User: My target is a PIN domain-containing protein from Pseudomonadota: MKTYGLDTNVVLRLILDDDPAQRRAALIFGAGLGREHSAFLSLISLLELDWALRSQYGFQKADVATAIGKLLHTRGLAVEHHSMVVQALRLVESSNADFADALIACRSLDVGCVSIKTFDKKAAGKIPGMELLA

The starting design is a 71-residue minibinder: GKSEYDLDTKPVREKLMEVYEEVKKEGLKPTKKNLVEFSKLYAEENPVFFFMTEKEIENIVDLFLKYLKNQ

Folding the sequences together gives this model.
């Protein structure tokens, strides 16, 4: 069974109805997941997705978390560092943190950092392990 | 036509046959209502349904039932 990487735009077409032809192609590809092929979604694409949904399409933090949650439960789609992404979503839900900040913190702590330095006062107040640099 | 609602393709039909068999396995008639409900209920096993709206699911179920009638 072949495994394909998905870029952010393919995932956007699954979530949005802004390009009917590309949405059709993405849904047909999705119908084959777990039987004809598999897919991989990197952390890089996931962060780009978060930014695009919020900045270009007006999604609220909770709406982004719902969309990412669907991707995590999609059969045949392997999300990079799946359990870390789940942990980041829990921080979004419990503390109203930005998904990107939560994931940055989770990844930094995973590699053994003692804390994450930031200039973002809101992130430092919401995310365990983040602290102000100044 | 050949718009976003024209998902009547072999991969989608195969997924709808799976739903059809699940409905029958539960002792239910494979009506439009039951196929739509089961498509939503088993969405994560059929990823295409997970990202579809209810209207999109209703449309492909209608096309699927027409396809079966014409066999």
């Amino acid at each position: 069974m072949k495994t394909y990487g998905l870029d952010t735009n393919v995932v956007l077409r699954l979530i949005l109805d802004d390009d009917p032809a590309q949405r059709r192609a993405a849904l047909i590809f999705g119908a084959g997941l777990g039987r004809e092929h598999s897919a991989f979604l990197s952390l890089i694409s996931l962060l780009e997705l978060d930014w695009a949904l919020r900045s270009q399409y007006g999604f609220q933090k909770a709406d982004v978390a719902t969309a990412i949650g669907k991707l995590l439960h999609t059969r045949g789609l392997a999300v990079e560092h799946h359990s870390m992404v789940v942990q980041a979503l829990r921080l979004v839900e419990s503390s109203n943190a930005d998904f990107a900040d939560a994931l940055i913190a989770c990844r930094s702590l995973d590699v053994g950092c003692v804390s994450i330095k930031t200039f973002d006062k809101k992130a430092a107040g919401k995310i365990p392990g983040m602290e102000l640099l100044a | 036509g050949k718009s976003e609602y024209d998902l009547d393709t072999k991969p989608v039909r195969e997924k709808l046959m799976e739903v059809y068999e699940e409905v029958k396995k539960e002792g239910l008639k494979p009506t439009k209502k039951n196929l739509v409900e089961f498509s939503k209920l088993y969405a994560e096993e059929n990823p295409v349904f997970f990202f579809m709206t209810e209207k999109e699911i209703e449309n492909i179920v209608d096309l699927f039932l027409k396809y079966l009638k014409n066999q």

Where does it sit on the target?

Model: It covers a mostly helical surface, where the target's hydrophobic L14, L27, A31 and L71 are bordered by charged residues. Binder helix 3 lays P47, V48, F50 and F51 across this surface, while binder E18 and E56 form salt bridges with target R35 and R23, respectively. Every structure and binding outcome here is a prediction, and none is a measurement.

User: What does K15->Y/M52->L do to the binder?

Model: It is predicted to strengthen binding, and both substitutions carry forward. In helix 1, K15 rests against target A31, whereas Y15 only grazes target R35. In the loop after helix 3, leucine preserves methionine's hydrophobic contact with target L27. Binder E14 also gains a salt bridge to R35. Either substitution could account for the improvement.

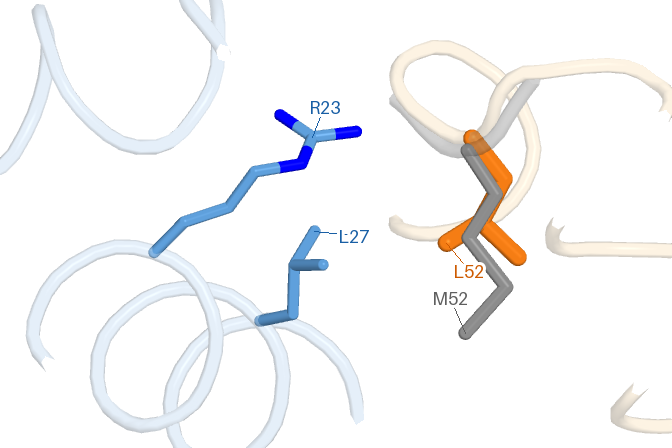
M52->L beside target R23 and L27, with the old side chain gray, the new one orange and target residues blue. These views use one predicted model apiece and draw its polar contacts as dashes; the text counts only contacts that most of the models share.

User: And P11->R/E14->D, in helix 1?

Model: This step scores below the best design so far and is dropped. P11 lies against target G32 and E36, and E14 pairs with target R35. The variant cannot be placed reliably, but arginine may be too bulky there, or aspartate too short for the salt bridge.

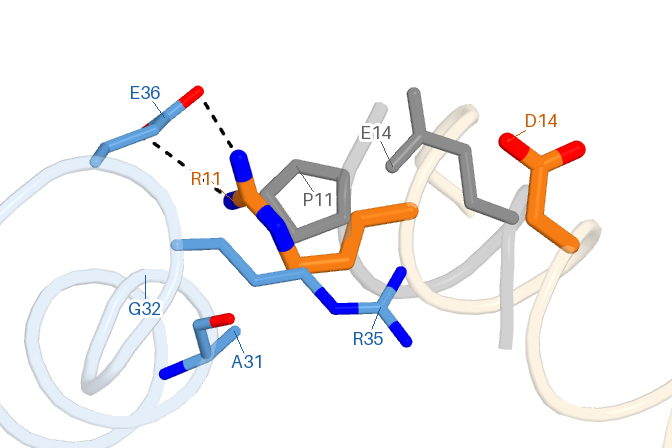
P11->R/E14->D with target A31, G32, R35 and E36.

User: How about V36->I/E54->K?

Model: Predicted binding is essentially unchanged, so neither is kept. These positions, in helices 2 and 4, make no lasting target contact before or after. Elsewhere, binder P11 gains contact with target A31, and binder E14 loses its salt bridge.

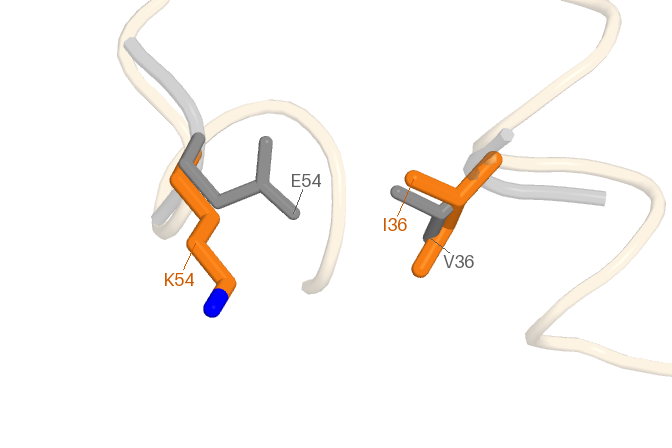
V36->I/E54->K, with no target residue near enough to draw.

User: What happens with L7->A/E18->D?

Model: The result is a poorer predicted binder and is set aside. L7, in the opening loop, covers target L27 and I28, while E18 reaches target R35. Shortening both side chains plausibly costs hydrophobic contact and a charge pair, although the new binding geometry is uncertain.

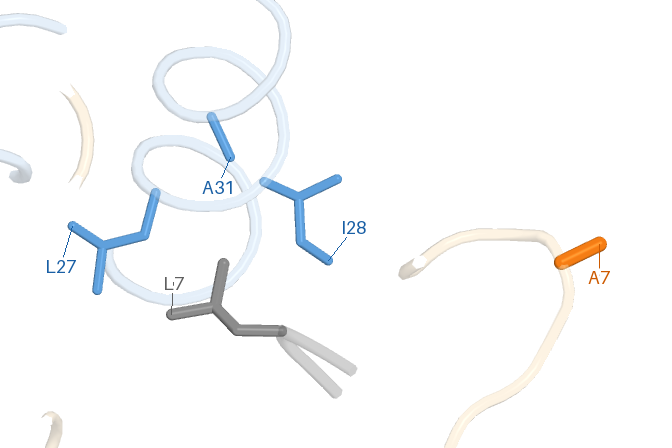
L7->A overlaid on the earlier design's pose, near target L27, I28 and A31.

User: And T9->G/Y15->E/E54->K?

Model: Together they are predicted to weaken binding and are discarded. T9 and E54 have no persistent target contacts, Y15 only brushes target R35, and the variant has no dependable placement. The contacts do not explain this loss.

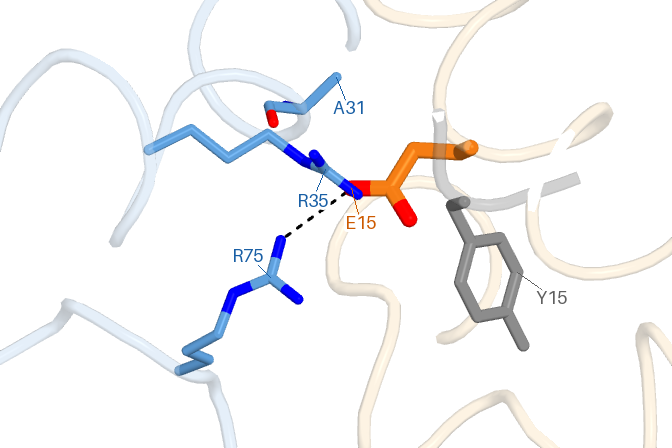
Y15->E with target A31, R35 and R75.

User: What about F51->M/E56->P?

Model: It scores far below the best design so far, which stays in place. The F51 ring nestles among target L14, I15, K70 and L71, and E56 pairs with target R23. Methionine may fill that pocket less well, while proline removes the charge and could distort helix 4. The model is too uncertain to distinguish these effects.

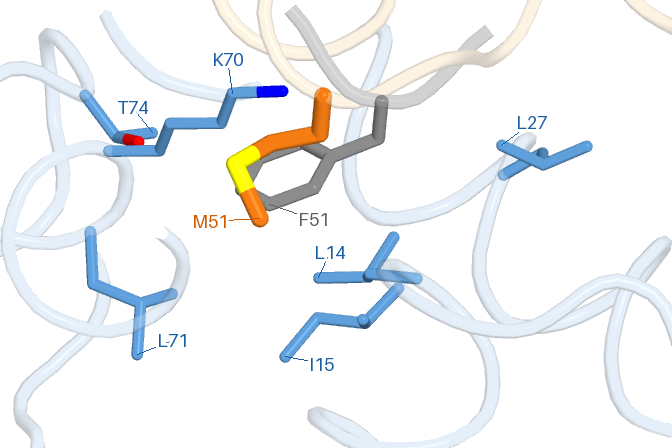
F51->M among target L14, I15, K70 and L71.

User: How does P11->W/F50->D/F51->V fare?

Model: It is a much poorer predicted binder and is not retained. No convincing arrangement emerges. Helix 3 gives up the F50 ring against target K70 and H73, as well as the F51 ring in the pocket, so lost hydrophobic packing is a likely cause. Tryptophan might also crowd target G32.

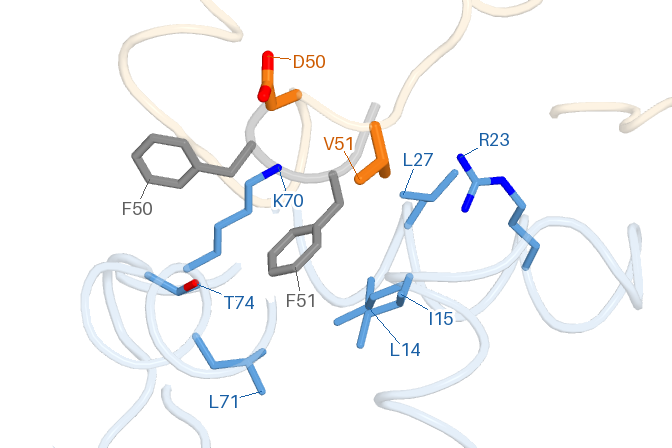
F50->D/F51->V near target L14, I15, K70 and L71.

User: What does P47->I do?

Model: It is predicted to strengthen binding greatly, giving a new best design so far. At the start of helix 3, proline touches target T74 and R75, whereas isoleucine touches target G30 and T74. Binder E44 also gains a backbone-to-backbone hydrogen bond with R75. The branched side chain and freer backbone may seat this segment better, outweighing losses such as binder F51's contact with target L71.

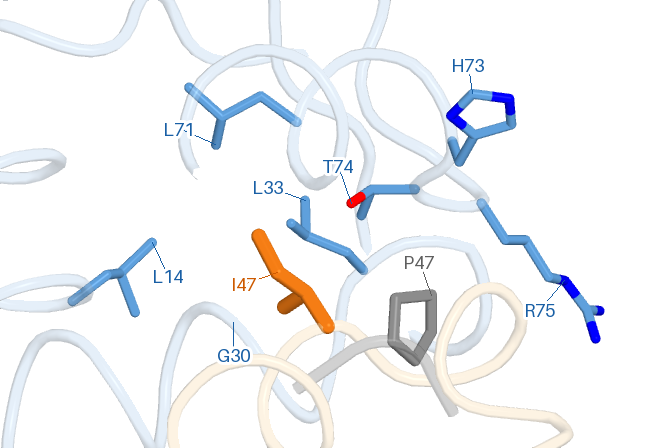
P47->I with target G30, L33, T74 and R75.

User: And D6->A/V48->Q?

Model: This pair scores far below the best design so far and is dropped. Loop residue D6 only skims target R24 and I28, but V48 sits against target L27 and A31. A longer, polar glutamine probably suits that nonpolar patch badly, though the variant's placement is unresolved and D6->A may contribute.

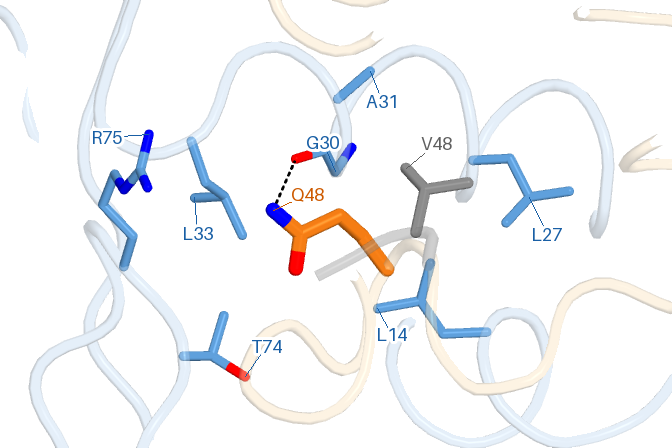
V48->Q near target L27, G30 and A31.

User: What comes of N46->H/F50->Y?

Model: A far poorer predicted binder, so the pair is discarded. N46, just before helix 3, touches target A31 and hydrogen-bonds to its backbone, a geometry that histidine may not reproduce. Tyrosine adds a hydroxyl to the ring beside target K70 and H73. With no trustworthy model, this step cannot separate the two.

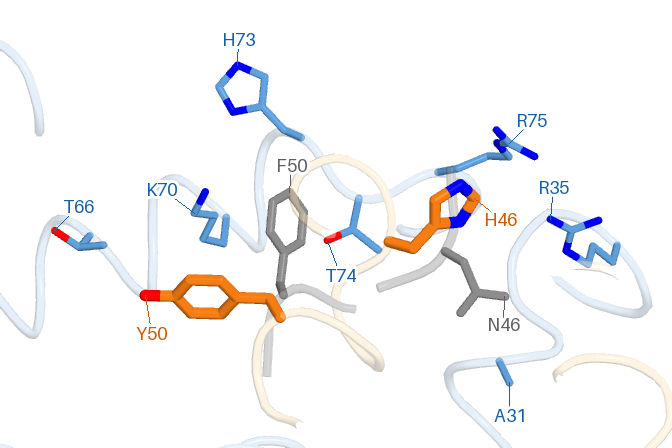
N46->H/F50->Y with target A31, R35, K70 and H73.

User: And L7->I/N46->A?

Model: These are predicted to weaken binding sharply and are not kept. I7 still touches target L27 but lets go of target I28. Alanine lacks asparagine's amide, and both the hydrogen bond and the packing with target A31 vanish. That suggests N46 matters, although neither of its replacements occurs alone.

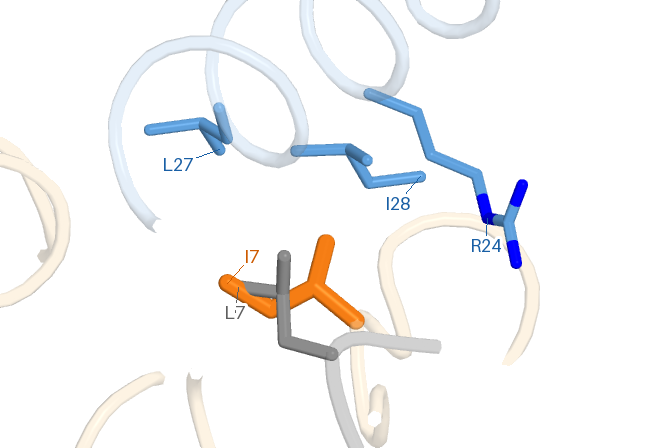
L7->I beside target R24, L27 and I28.

User: How about F50->Y/E54->K/I60->V?

Model: This step scores above the best design so far, and all three carry forward. Y50 still lies against target K70, but trades a backbone hydrogen bond to K70 for a bond to the backbone of target H73. Positions 54 and 60, in helix 4, remain off the interface. The tyrosine hydroxyl is a plausible but unproven source of the gain, and N46->H now looks the likelier cause of the earlier loss with Y50.

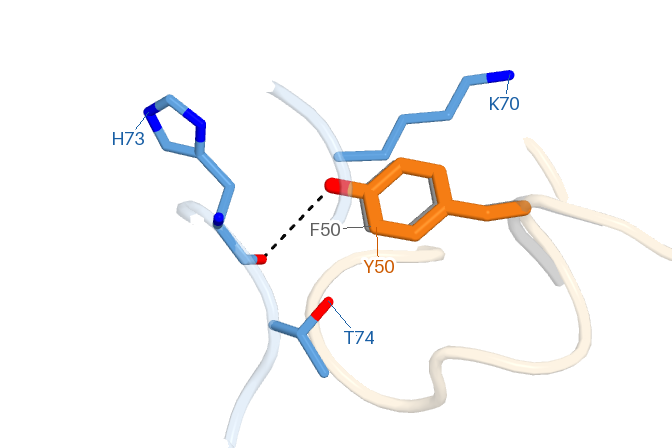
F50->Y with target K70, H73 and T74.

User: What does E44->S/N59->H do?

Model: It yields a better predicted binder, and both are kept. In helix 2, S44 retains glutamate's backbone hydrogen bond with target R75, while position 59 in helix 4 makes no stable contact either way. Binder Y5 gains contact with target D17, and binder L7 loses target I28. These shifts offer no clear explanation.

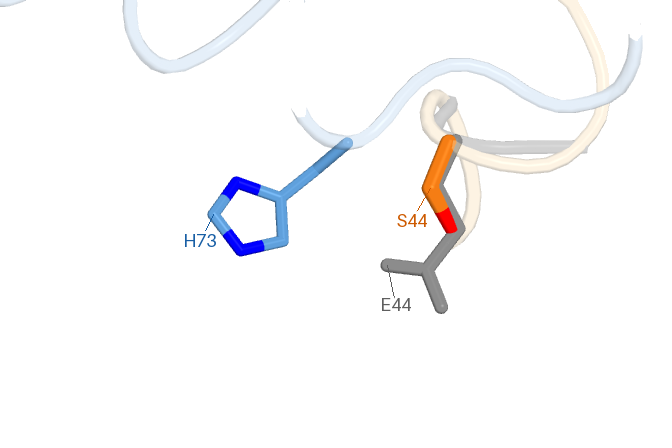
E44->S near target H73.

User: And S44->W/Y50->D/F51->I?

Model: It scores far below the best design so far and is set aside. W44 keeps the backbone bond to target R75, but D50 loses the bond to target H73. Of phenylalanine's partners, target L14, I15, R23, K70 and L71, isoleucine retains only L14. Hydrophobicity alone seems insufficient at position 51, where the ring's size and shape probably matter.

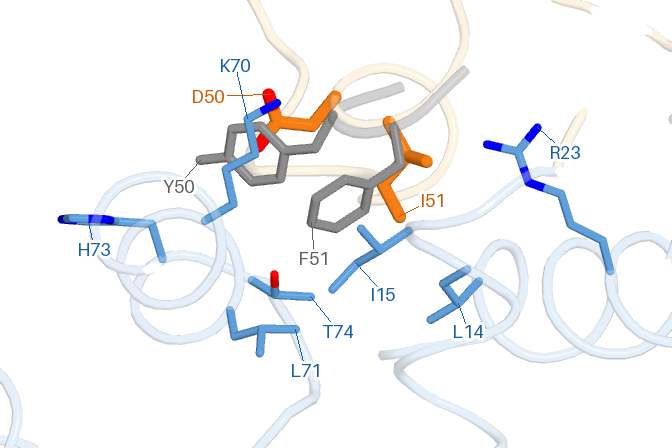
Y50->D/F51->I among target L14, I15, K70, L71 and H73.

User: What about E14->R/I47->F/E56->R?

Model: The trio is predicted to weaken binding greatly and is dropped. Its placement is unclear, but the arginines could be repelled by target R35, which E14 grazes, and target R23, which E56 pairs with. Phenylalanine may also be too large for I47's space between target G30 and T74.

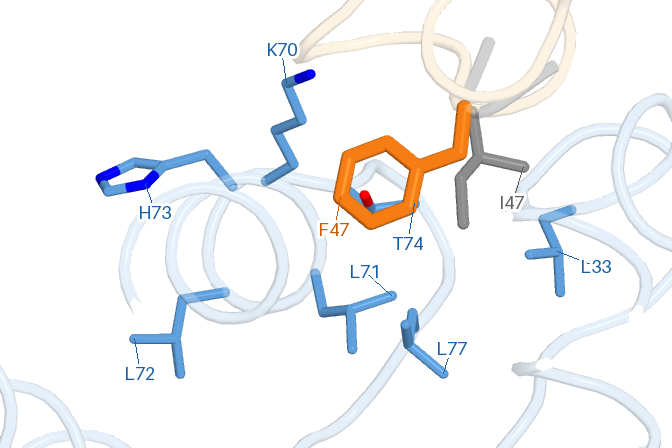
I47->F overlaid on the earlier design's pose, near target L33, L71, T74 and L77.

User: How does P11->K fare?

Model: It makes a much poorer predicted binder, so proline stays. P11 fits against target A31, G32 and E36, and the lysine variant finds no reliable position despite the nearby negative charge. This single substitution suggests that proline's compact shape, or its rigidity near the start of helix 1, is important.

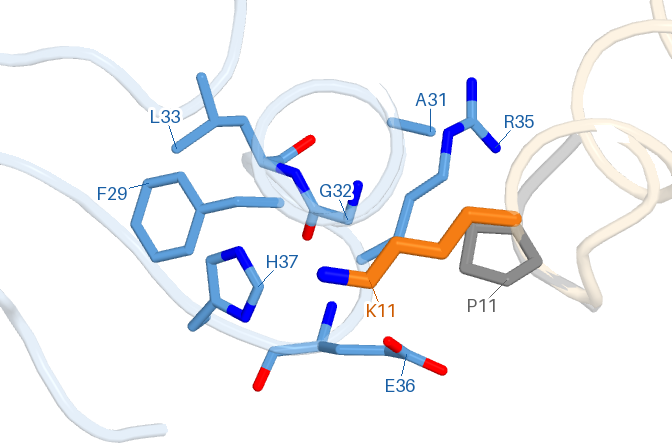
P11->K overlaid on the earlier design's pose, near target A31, G32 and E36.

User: And Y5->F/I47->L?

Model: This scores below the best design so far and is not kept. In the opening loop, Y5 hydrogen-bonds to target D17 and also lies against target P20, R23, R24 and L27. Lacking the hydroxyl, F5 touches only L27. L47 keeps target T74 but exchanges target G30 for L14 and L33. Losing the tyrosine's hold may explain the drop, though leucine could share responsibility.

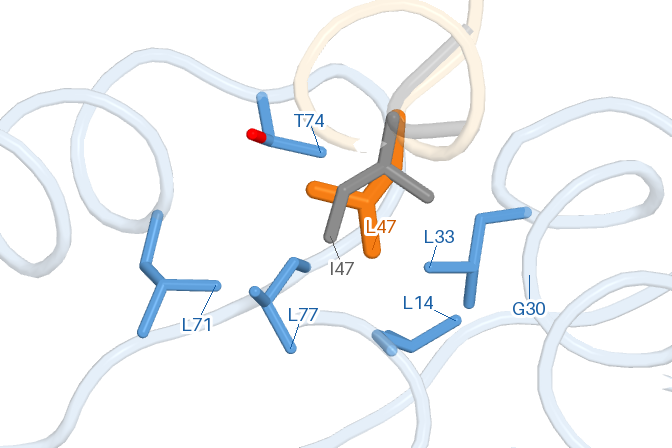
I47->L with target L14, G30, L33 and T74.

User: Which design is best overall?

Model: The one carrying K15->Y/E44->S/P47->I/F50->Y/M52->L/E54->K/N59->H/I60->V. It is a far better predicted binder than the start, with a confidently modelled interface. Its sequence is: GKSEYDLDTKPVREYLMEVYEEVKKEGLKPTKKNLVEFSKLYASENIVFYFLTKKEIEHVVDLFLKYLKNQ

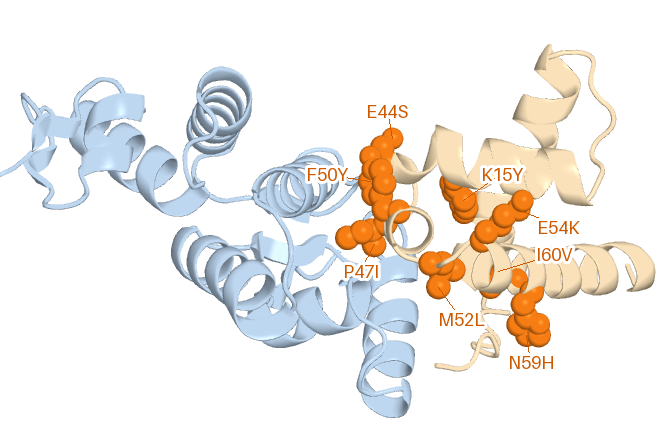
The final complex, with the target pale blue, the binder pale orange and side chains that differ from the start as orange spheres.

User: What does this target want from a binder?

Model: The predictions favor a closely fitted hydrophobic face around binder helix 3: isoleucine at 47 against target G30 and T74, nonpolar V48 and L52 on target L27, phenylalanine at 51 in the target's L14/I15/L71 pocket, and an aromatic ring at 50, where tyrosine can bond to target H73.

Around that face, they favor compact P11, L7 on target L27, and hydrogen bonds from binder Y5 to target D17, binder N46 to target A31, and the backbone at binder position 44 to target R75. Binder glutamates 18, 45 and 56 complement target R35, R75 and R23.

The evidence is cleanest for I47 and P11, since each is isolated by a single substitution. Lysine at 11 is predicted to weaken binding sharply. More tentatively, the combined steps argue against removing the rings at 50 and 51, placing a polar residue at 48 or an aromatic one at 47, replacing Y5 or N46, and facing the target's arginines with positive charge.